# A minibinder against aminoglycoside N(3)-acetyltransferase

The target was an aminoglycoside N(3)-acetyltransferase from Bacillota, a member of an enzyme family that inactivates aminoglycoside antibiotics by acetylating them. The site spanned helices, loops and strands, with hydrophobic side chains lying among charged ones.

Target sequence: MDAKTLIDDLRKLGIKEDDTILVHSSYNALKGHDVIEGGPQAVIDALKATVQEGTLMLPTLSYLDVNVDHRIFDVMSTPSCVGILPEIFRQNQDVYRSINPTHSIGVWGKDAKIIASAHQRDFSPVGPSSPLHEVKRRKGKIIMLGCGLLCNTSMHGVEEMCVPSYLYRGSFDYKVICHDKSVINMDVLRHDFKGYQQRYDRILDVLDNTDYQVGNVLEAKCYVLNAQAVWEKGLAILKKDPYYFVDKKDEKK

The 89-residue minibinder faced this site with its first two helices and the loop between them.

Starting binder sequence: VPERVRRFLEYVVQWAEIQKDEGYHTLEELNQIHLRIVNALAEDAPKQDGITDAQLRQIIVDESRELLKKYGGDPDAVELLNLLIRQYQ

All structures and binding outcomes here were computed, not measured. Each mutant carried a single replacement and was compared with the incumbent, the best design so far, from which it was made.

## Helix 1 and the loop around target Phe123

Engineered into the starting binder, the Tyr11Trp replacement tightened predicted binding. The tyrosine had rested against target Asp122 and Phe123 and hydrogen-bonded to the Phe123 backbone. Tryptophan gave up that bond but stayed on Phe123 and spread to target Ser124, Pro128 and Leu189. Nearby, binder Arg7 traded its salt bridge with target Asp187 for hydrogen bonds to the target backbone.

The larger indole ring probably helped by covering more of this partly hydrophobic surface. The mutant became the incumbent.

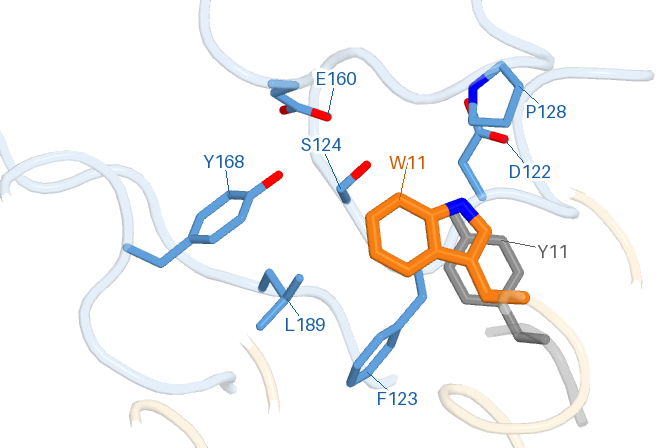
Tyr11Trp is shown with the old side chain in gray, the new one in orange and target residues in blue, including Phe123, Ser124, Pro128 and Leu189. In every panel, a dashed line is a polar contact in that particular model; the text follows the consensus of the predictions, so the two can differ.

## Helix 2 along the target strand

Asp44Thr yielded a binder that was predicted to grip the target more firmly than the incumbent did. The aspartate had only grazed target Arg169, Gly170 and Ser171. Threonine settled against target Gly170 and Phe172 and formed a hydrogen bond to the Ser171 backbone.

Two explanations were possible: the new contacts were valuable, or the aspartate had been a liability. A carboxylate is costly to shield from water unless a good partner compensates, and this one had made no salt bridge with the target. Thr44 was carried forward with Trp11.

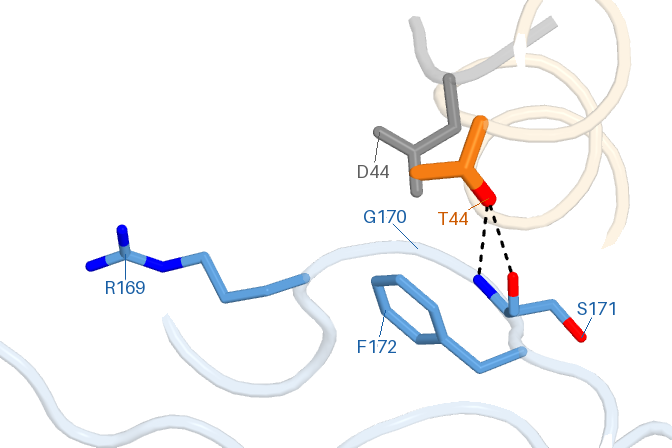
Asp44Thr is shown beside target Arg169, Gly170, Ser171 and Phe172.

The computed consequence of Thr44Gly was preserved binding. Glycine, which has no side chain, lost the contact with target Phe172 and the bond to Ser171, and merely brushed the strand. Elsewhere, binder His25 and Glu29 gained contacts with target Lys239, while some other contacts lapsed.

Since glycine did about as well as threonine, the earlier gain probably owed more to removing aspartate than to anything threonine added. The incumbent kept Thr44.

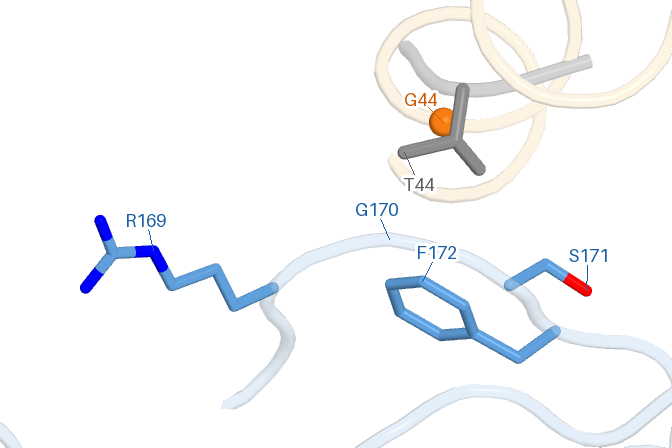
Thr44Gly is shown against the target strand from Arg169 to Phe172.

## Helix 1 facing target Asp187 and Phe123

The binder was altered by Arg4Asn, and its modelled grip on the target stayed as it was. Arginine had lain against target Asp187 and formed a salt bridge with it, whereas the shorter, neutral asparagine offered that residue a hydrogen bond. A positive charge thus seemed unnecessary here, perhaps because competition from water leaves many salt bridges worth little. Arg4 was retained.

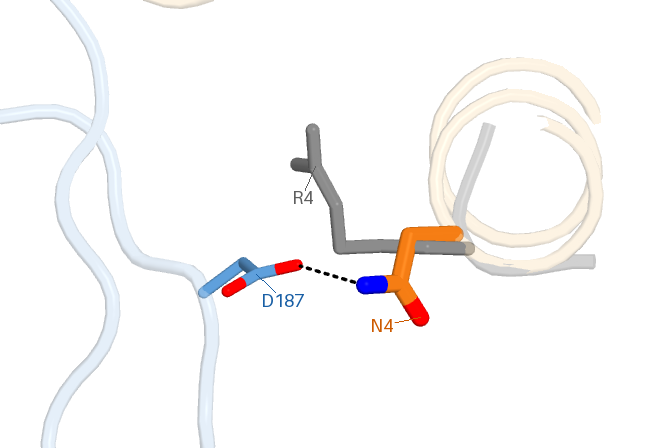
Arg4Asn is shown with target Asp187.

The model estimated that Trp11Gln diminished binding. In the incumbent, the tryptophan hydrogen-bonded to target Asp122 and lay across Asp122, Phe123, Ser124, Pro128 and Leu189. Glutamine held on to Phe123 alone.

Glutamine can donate a hydrogen bond, as indole can, but it has no broad, rigid face. With tryptophan now ranked above both tyrosine and glutamine, the likeliest reading was that this position rewarded a large aromatic surface. Trp11 stayed.

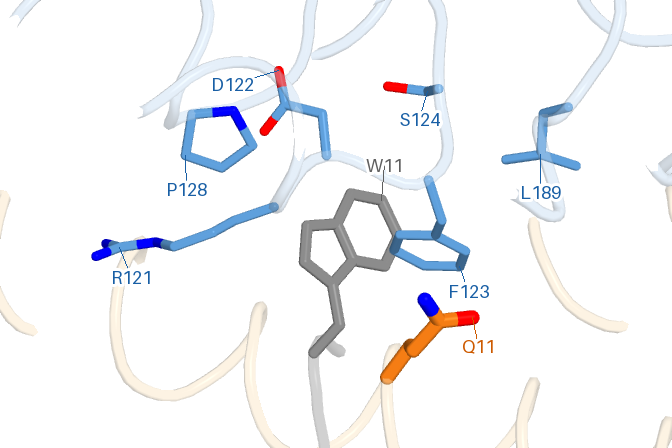
Trp11Gln is shown among target residues including Asp122, Phe123, Ser124, Pro128 and Leu189.

## Helix 2 over target Val163 and Tyr168

For the Ala40Leu mutant, predicted binding was weaker than that of the incumbent. Alanine had sat against target Tyr168, and leucine reached beyond it to Gly170 and Leu189 as well. However, binder Phe8 and Trp11 both lost touch with target Leu189, and binder Glu43 lost its hydrogen bond to the target Gly170 backbone.

The bulkier side chain seemed to crowd a region that its neighbours already served. A residue can gain contacts of its own at the expense of the interface as a whole. Ala40 was kept.

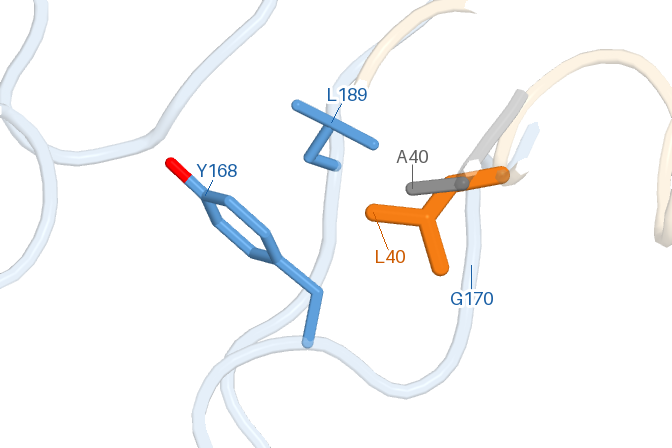
Ala40Leu is shown with target Tyr168, Gly170 and Leu189.

Introduced into the incumbent, Arg36Ile loosened computed binding. The arginine had hydrogen-bonded to the backbone of target Cys162 and Val163, while isoleucine only leaned on Val163. Backbone carbonyls are good partners for the donors at the tip of an arginine, and a hydrocarbon cannot satisfy them. No other contacts changed, which made the lost bonds the most plausible cause. Arg36 remained.

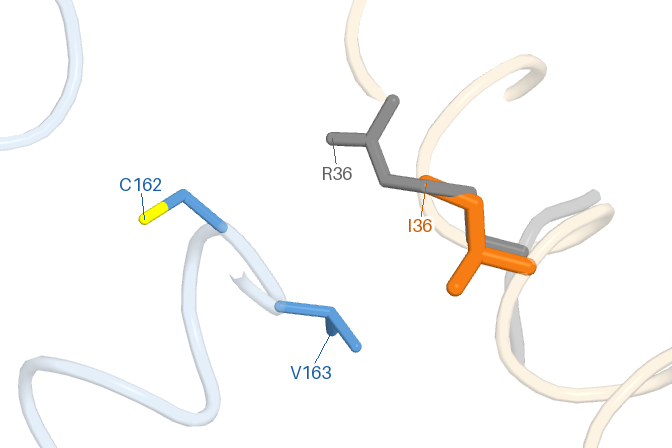
Arg36Ile is shown next to target Cys162 and Val163.

Ile33Leu gave a binder expected to hold the target just as firmly as the incumbent. Leucine kept isoleucine's contacts with target Cys162 and Val163 and added Met161. Meanwhile, binder Trp15 exchanged target His133 and Met161 for Gly127 and Glu160. The two isomers offer similar hydrophobic bulk, and this patch appeared indifferent to where the side chain branched. The replacement was not adopted.

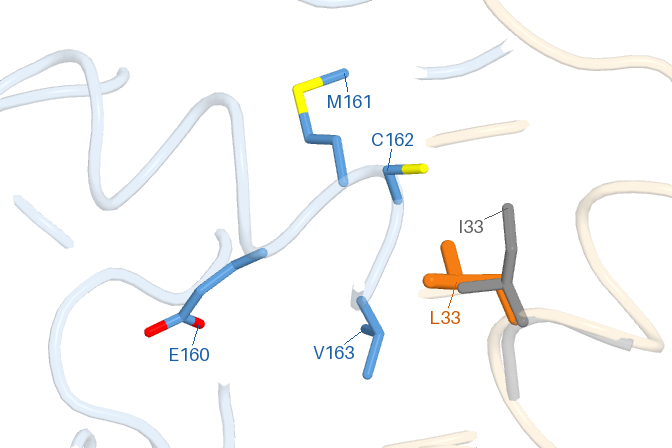
Ile33Leu is shown with target Glu160, Met161, Cys162 and Val163.

## Polar contacts with the target strands

The predicted result of Arg4His, on helix 1, was essentially unchanged binding. Histidine still nestled against target Asp187, with a hydrogen bond in place of the salt bridge. Arginine, asparagine and histidine had now all fared alike, suggesting either that a hydrogen-bond donor sufficed or that the position contributed little. The incumbent again kept Arg4.

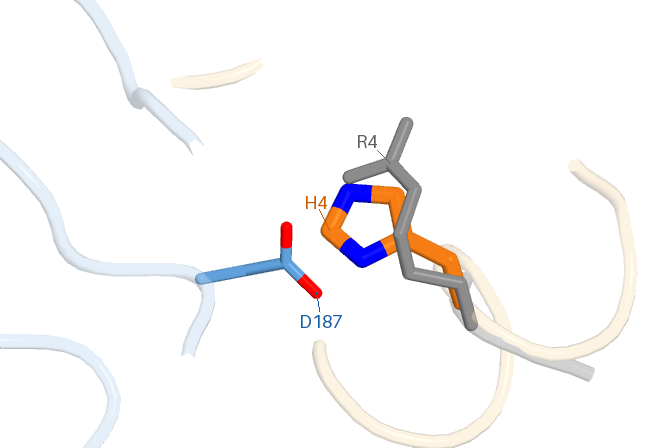
Arg4His is shown beside target Asp187.

When the binder was altered by Glu43Asn on helix 2, its computed grip held steady. The hydrogen bond from Glu43 to the target Gly170 backbone disappeared, and asparagine made only glancing contact with target Arg169. Nothing new formed in compensation, so that bond was probably dispensable. Glu43 stayed in place.

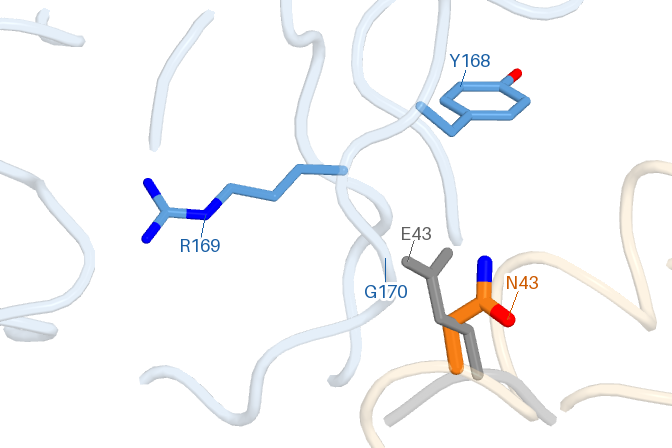
Glu43Asn is shown near target Tyr168, Arg169 and Gly170.

## Aromatic and charged contacts along helix 1

By the model's estimate, Phe8Tyr did not change binding. Both rings lay against target Phe123 and Leu189, and the added hydroxyl found no hydrogen-bond partner on the target. Binder Trp15 shifted its contacts as it had in the Ile33Leu mutant. The ring common to both residues presumably supplied whatever this position contributed, and Phe8 was retained.

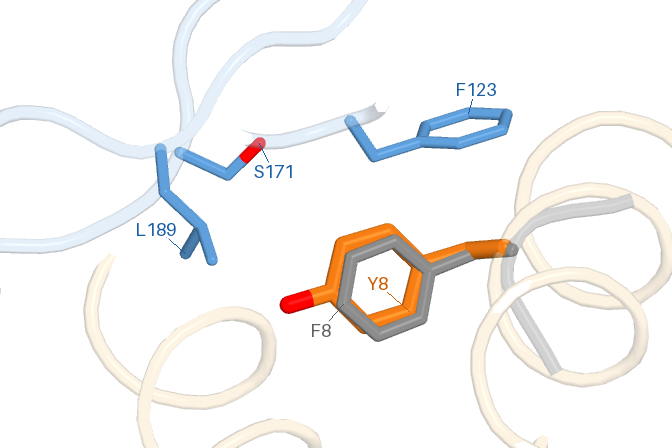
Phe8Tyr is shown with target Phe123, Ser171 and Leu189.

The Glu22Asp mutant had predicted binding on par with that of the incumbent. Glutamate had formed salt bridges with target Lys136 and Arg137. Aspartate, shorter by one methylene, scarcely reached Lys136 and made neither bridge. As at binder position 4, direct ion pairing seemed to add little, although the negative charge was preserved and might still have helped from a distance. Glu22 was kept.

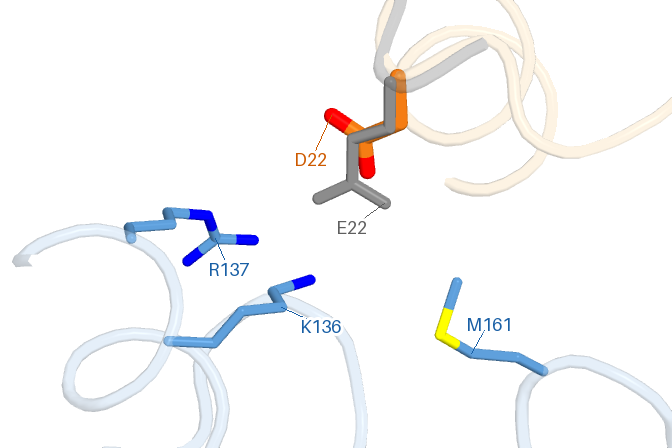
Glu22Asp is shown with target Lys136, Arg137 and Met161.

## The hydrophobic face of helix 2

Built into the incumbent, Ile37Phe preserved modelled binding. Isoleucine had touched only target Val163, whereas the ring also extended to Tyr168 and Leu189. At the same time, binder Trp11 lost target Leu189, binder Arg36 lost its bond to the target Val163 backbone, and binder Tyr24 lost its bond to target Glu232. The gains and losses may have cancelled, and Ile37 remained.

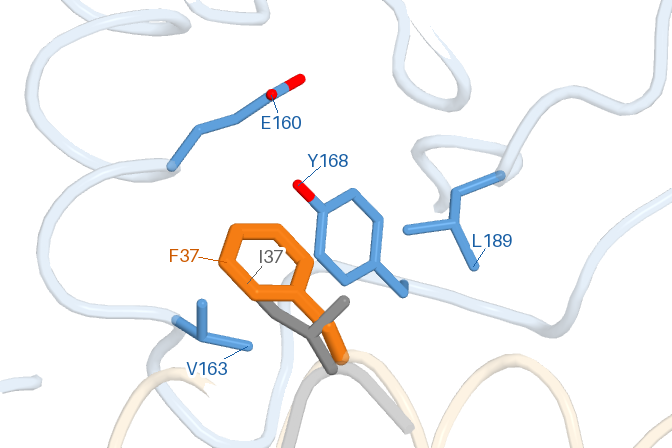
Ile37Phe is shown among target Glu160, Val163, Tyr168 and Leu189.

## The periphery of the interface

Glu10Asp produced a binder predicted to grip the target more firmly than the incumbent. Neither residue at this helix 1 position made a lasting contact with the target, and the only change elsewhere was the loss of the salt bridge between binder Glu22 and target Arg137. The contacts did not explain the improvement. Asp10 joined Trp11 and Thr44 in the new incumbent.

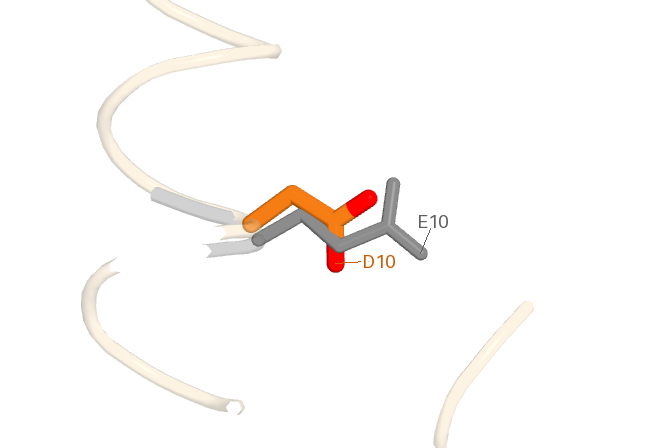
Glu10Asp is shown with no target residue close enough to be drawn.

The modelled consequence of Asp49Leu was binding at about the same level. On helix 2, neither aspartate nor leucine engaged the target consistently. Binder Gln19 and Ile33 picked up contact with target Met161, while binder Gln48 lost its bond to the target Asp173 backbone and binder Arg4 no longer rested against target Asp187. With no target surface to cover, the added hydrophobicity apparently had little to offer. Asp49 stayed.

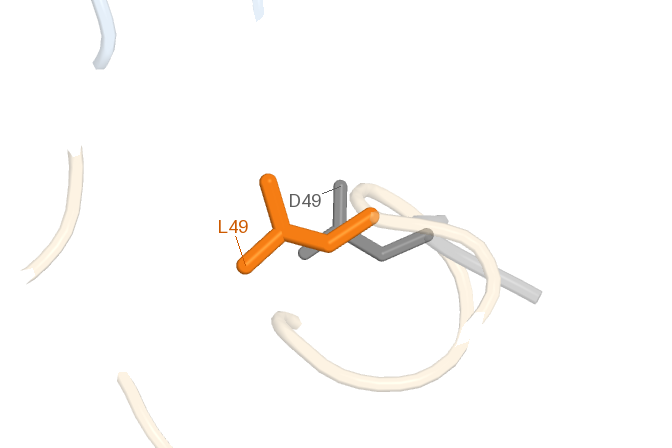
Asp49Leu is shown without target residues, none being near enough to draw.

The binder was altered by Leu41Tyr, also on helix 2, and its predicted grip was left as it was. Leucine had only skimmed target Ser171 and Leu189. Tyrosine made fuller contact with Ser171, but binder Phe8 and Trp11 came away from target Leu189, and binder Arg4 lost its packing against target Asp187. The larger residue seemed to redistribute contacts without net benefit, and it was not carried forward.

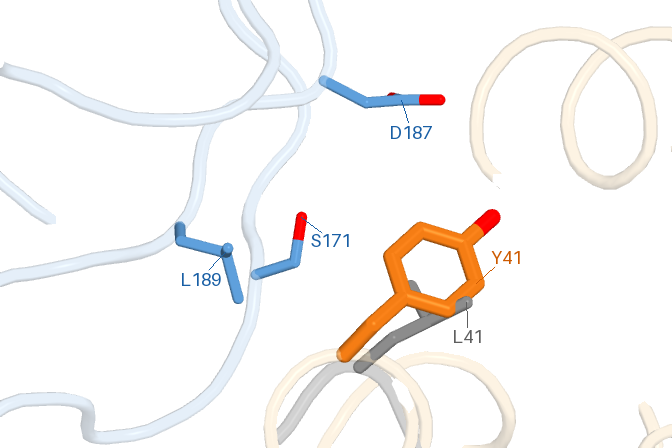
Leu41Tyr is shown with target Ser171, Asp187 and Leu189.

## The whole interface

The best design overall combined Glu10Asp, Tyr11Trp and Asp44Thr. Its predicted binding was far better than that of the starting binder, and its interface was modelled with confidence.

Final binder sequence: VPERVRRFLDWVVQWAEIQKDEGYHTLEELNQIHLRIVNALAETAPKQDGITDAQLRQIIVDESRELLKKYGGDPDAVELLNLLIRQYQ

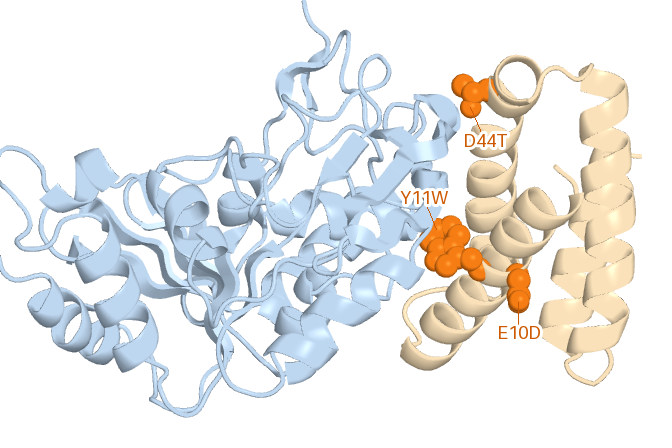
The final complex is shown with the target in pale blue, the binder in pale orange and the side chains that differ from the start as orange spheres.

## What this target wants from a binder

The predictions were most selective at binder positions 11, 36 and 40. They favored tryptophan at 11, spanning the target surface formed by Phe123, Pro128 and Leu189. They preferred arginine at 36, where it could hydrogen-bond to the backbone of target Cys162 and Val163, and the small alanine at 40, against target Tyr168. At binder position 44, threonine was favored over aspartate and glycine served about as well, while aspartate outranked glutamate at 10 for no evident structural reason.

There was more latitude elsewhere on the binder. The predictions accepted phenylalanine or tyrosine at 8, isoleucine or leucine at 33, isoleucine or phenylalanine at 37, and alternative polar residues at 4, 22 and 43. Binder Trp15, Tyr24 and His25 gathered around target Met161 in the final model, but they were never replaced, so their importance remained untested.

The changes to avoid, by these predictions, were trading the large ring at 11 for a smaller polar side chain, swapping the hydrogen-bond donor at 36 for a hydrocarbon, crowding position 40 and placing aspartate at 44. Extra bulk on helix 2 brought no predicted gain at 37, 40 or 41, and in each case it cost binder Trp11 its contact with target Leu189.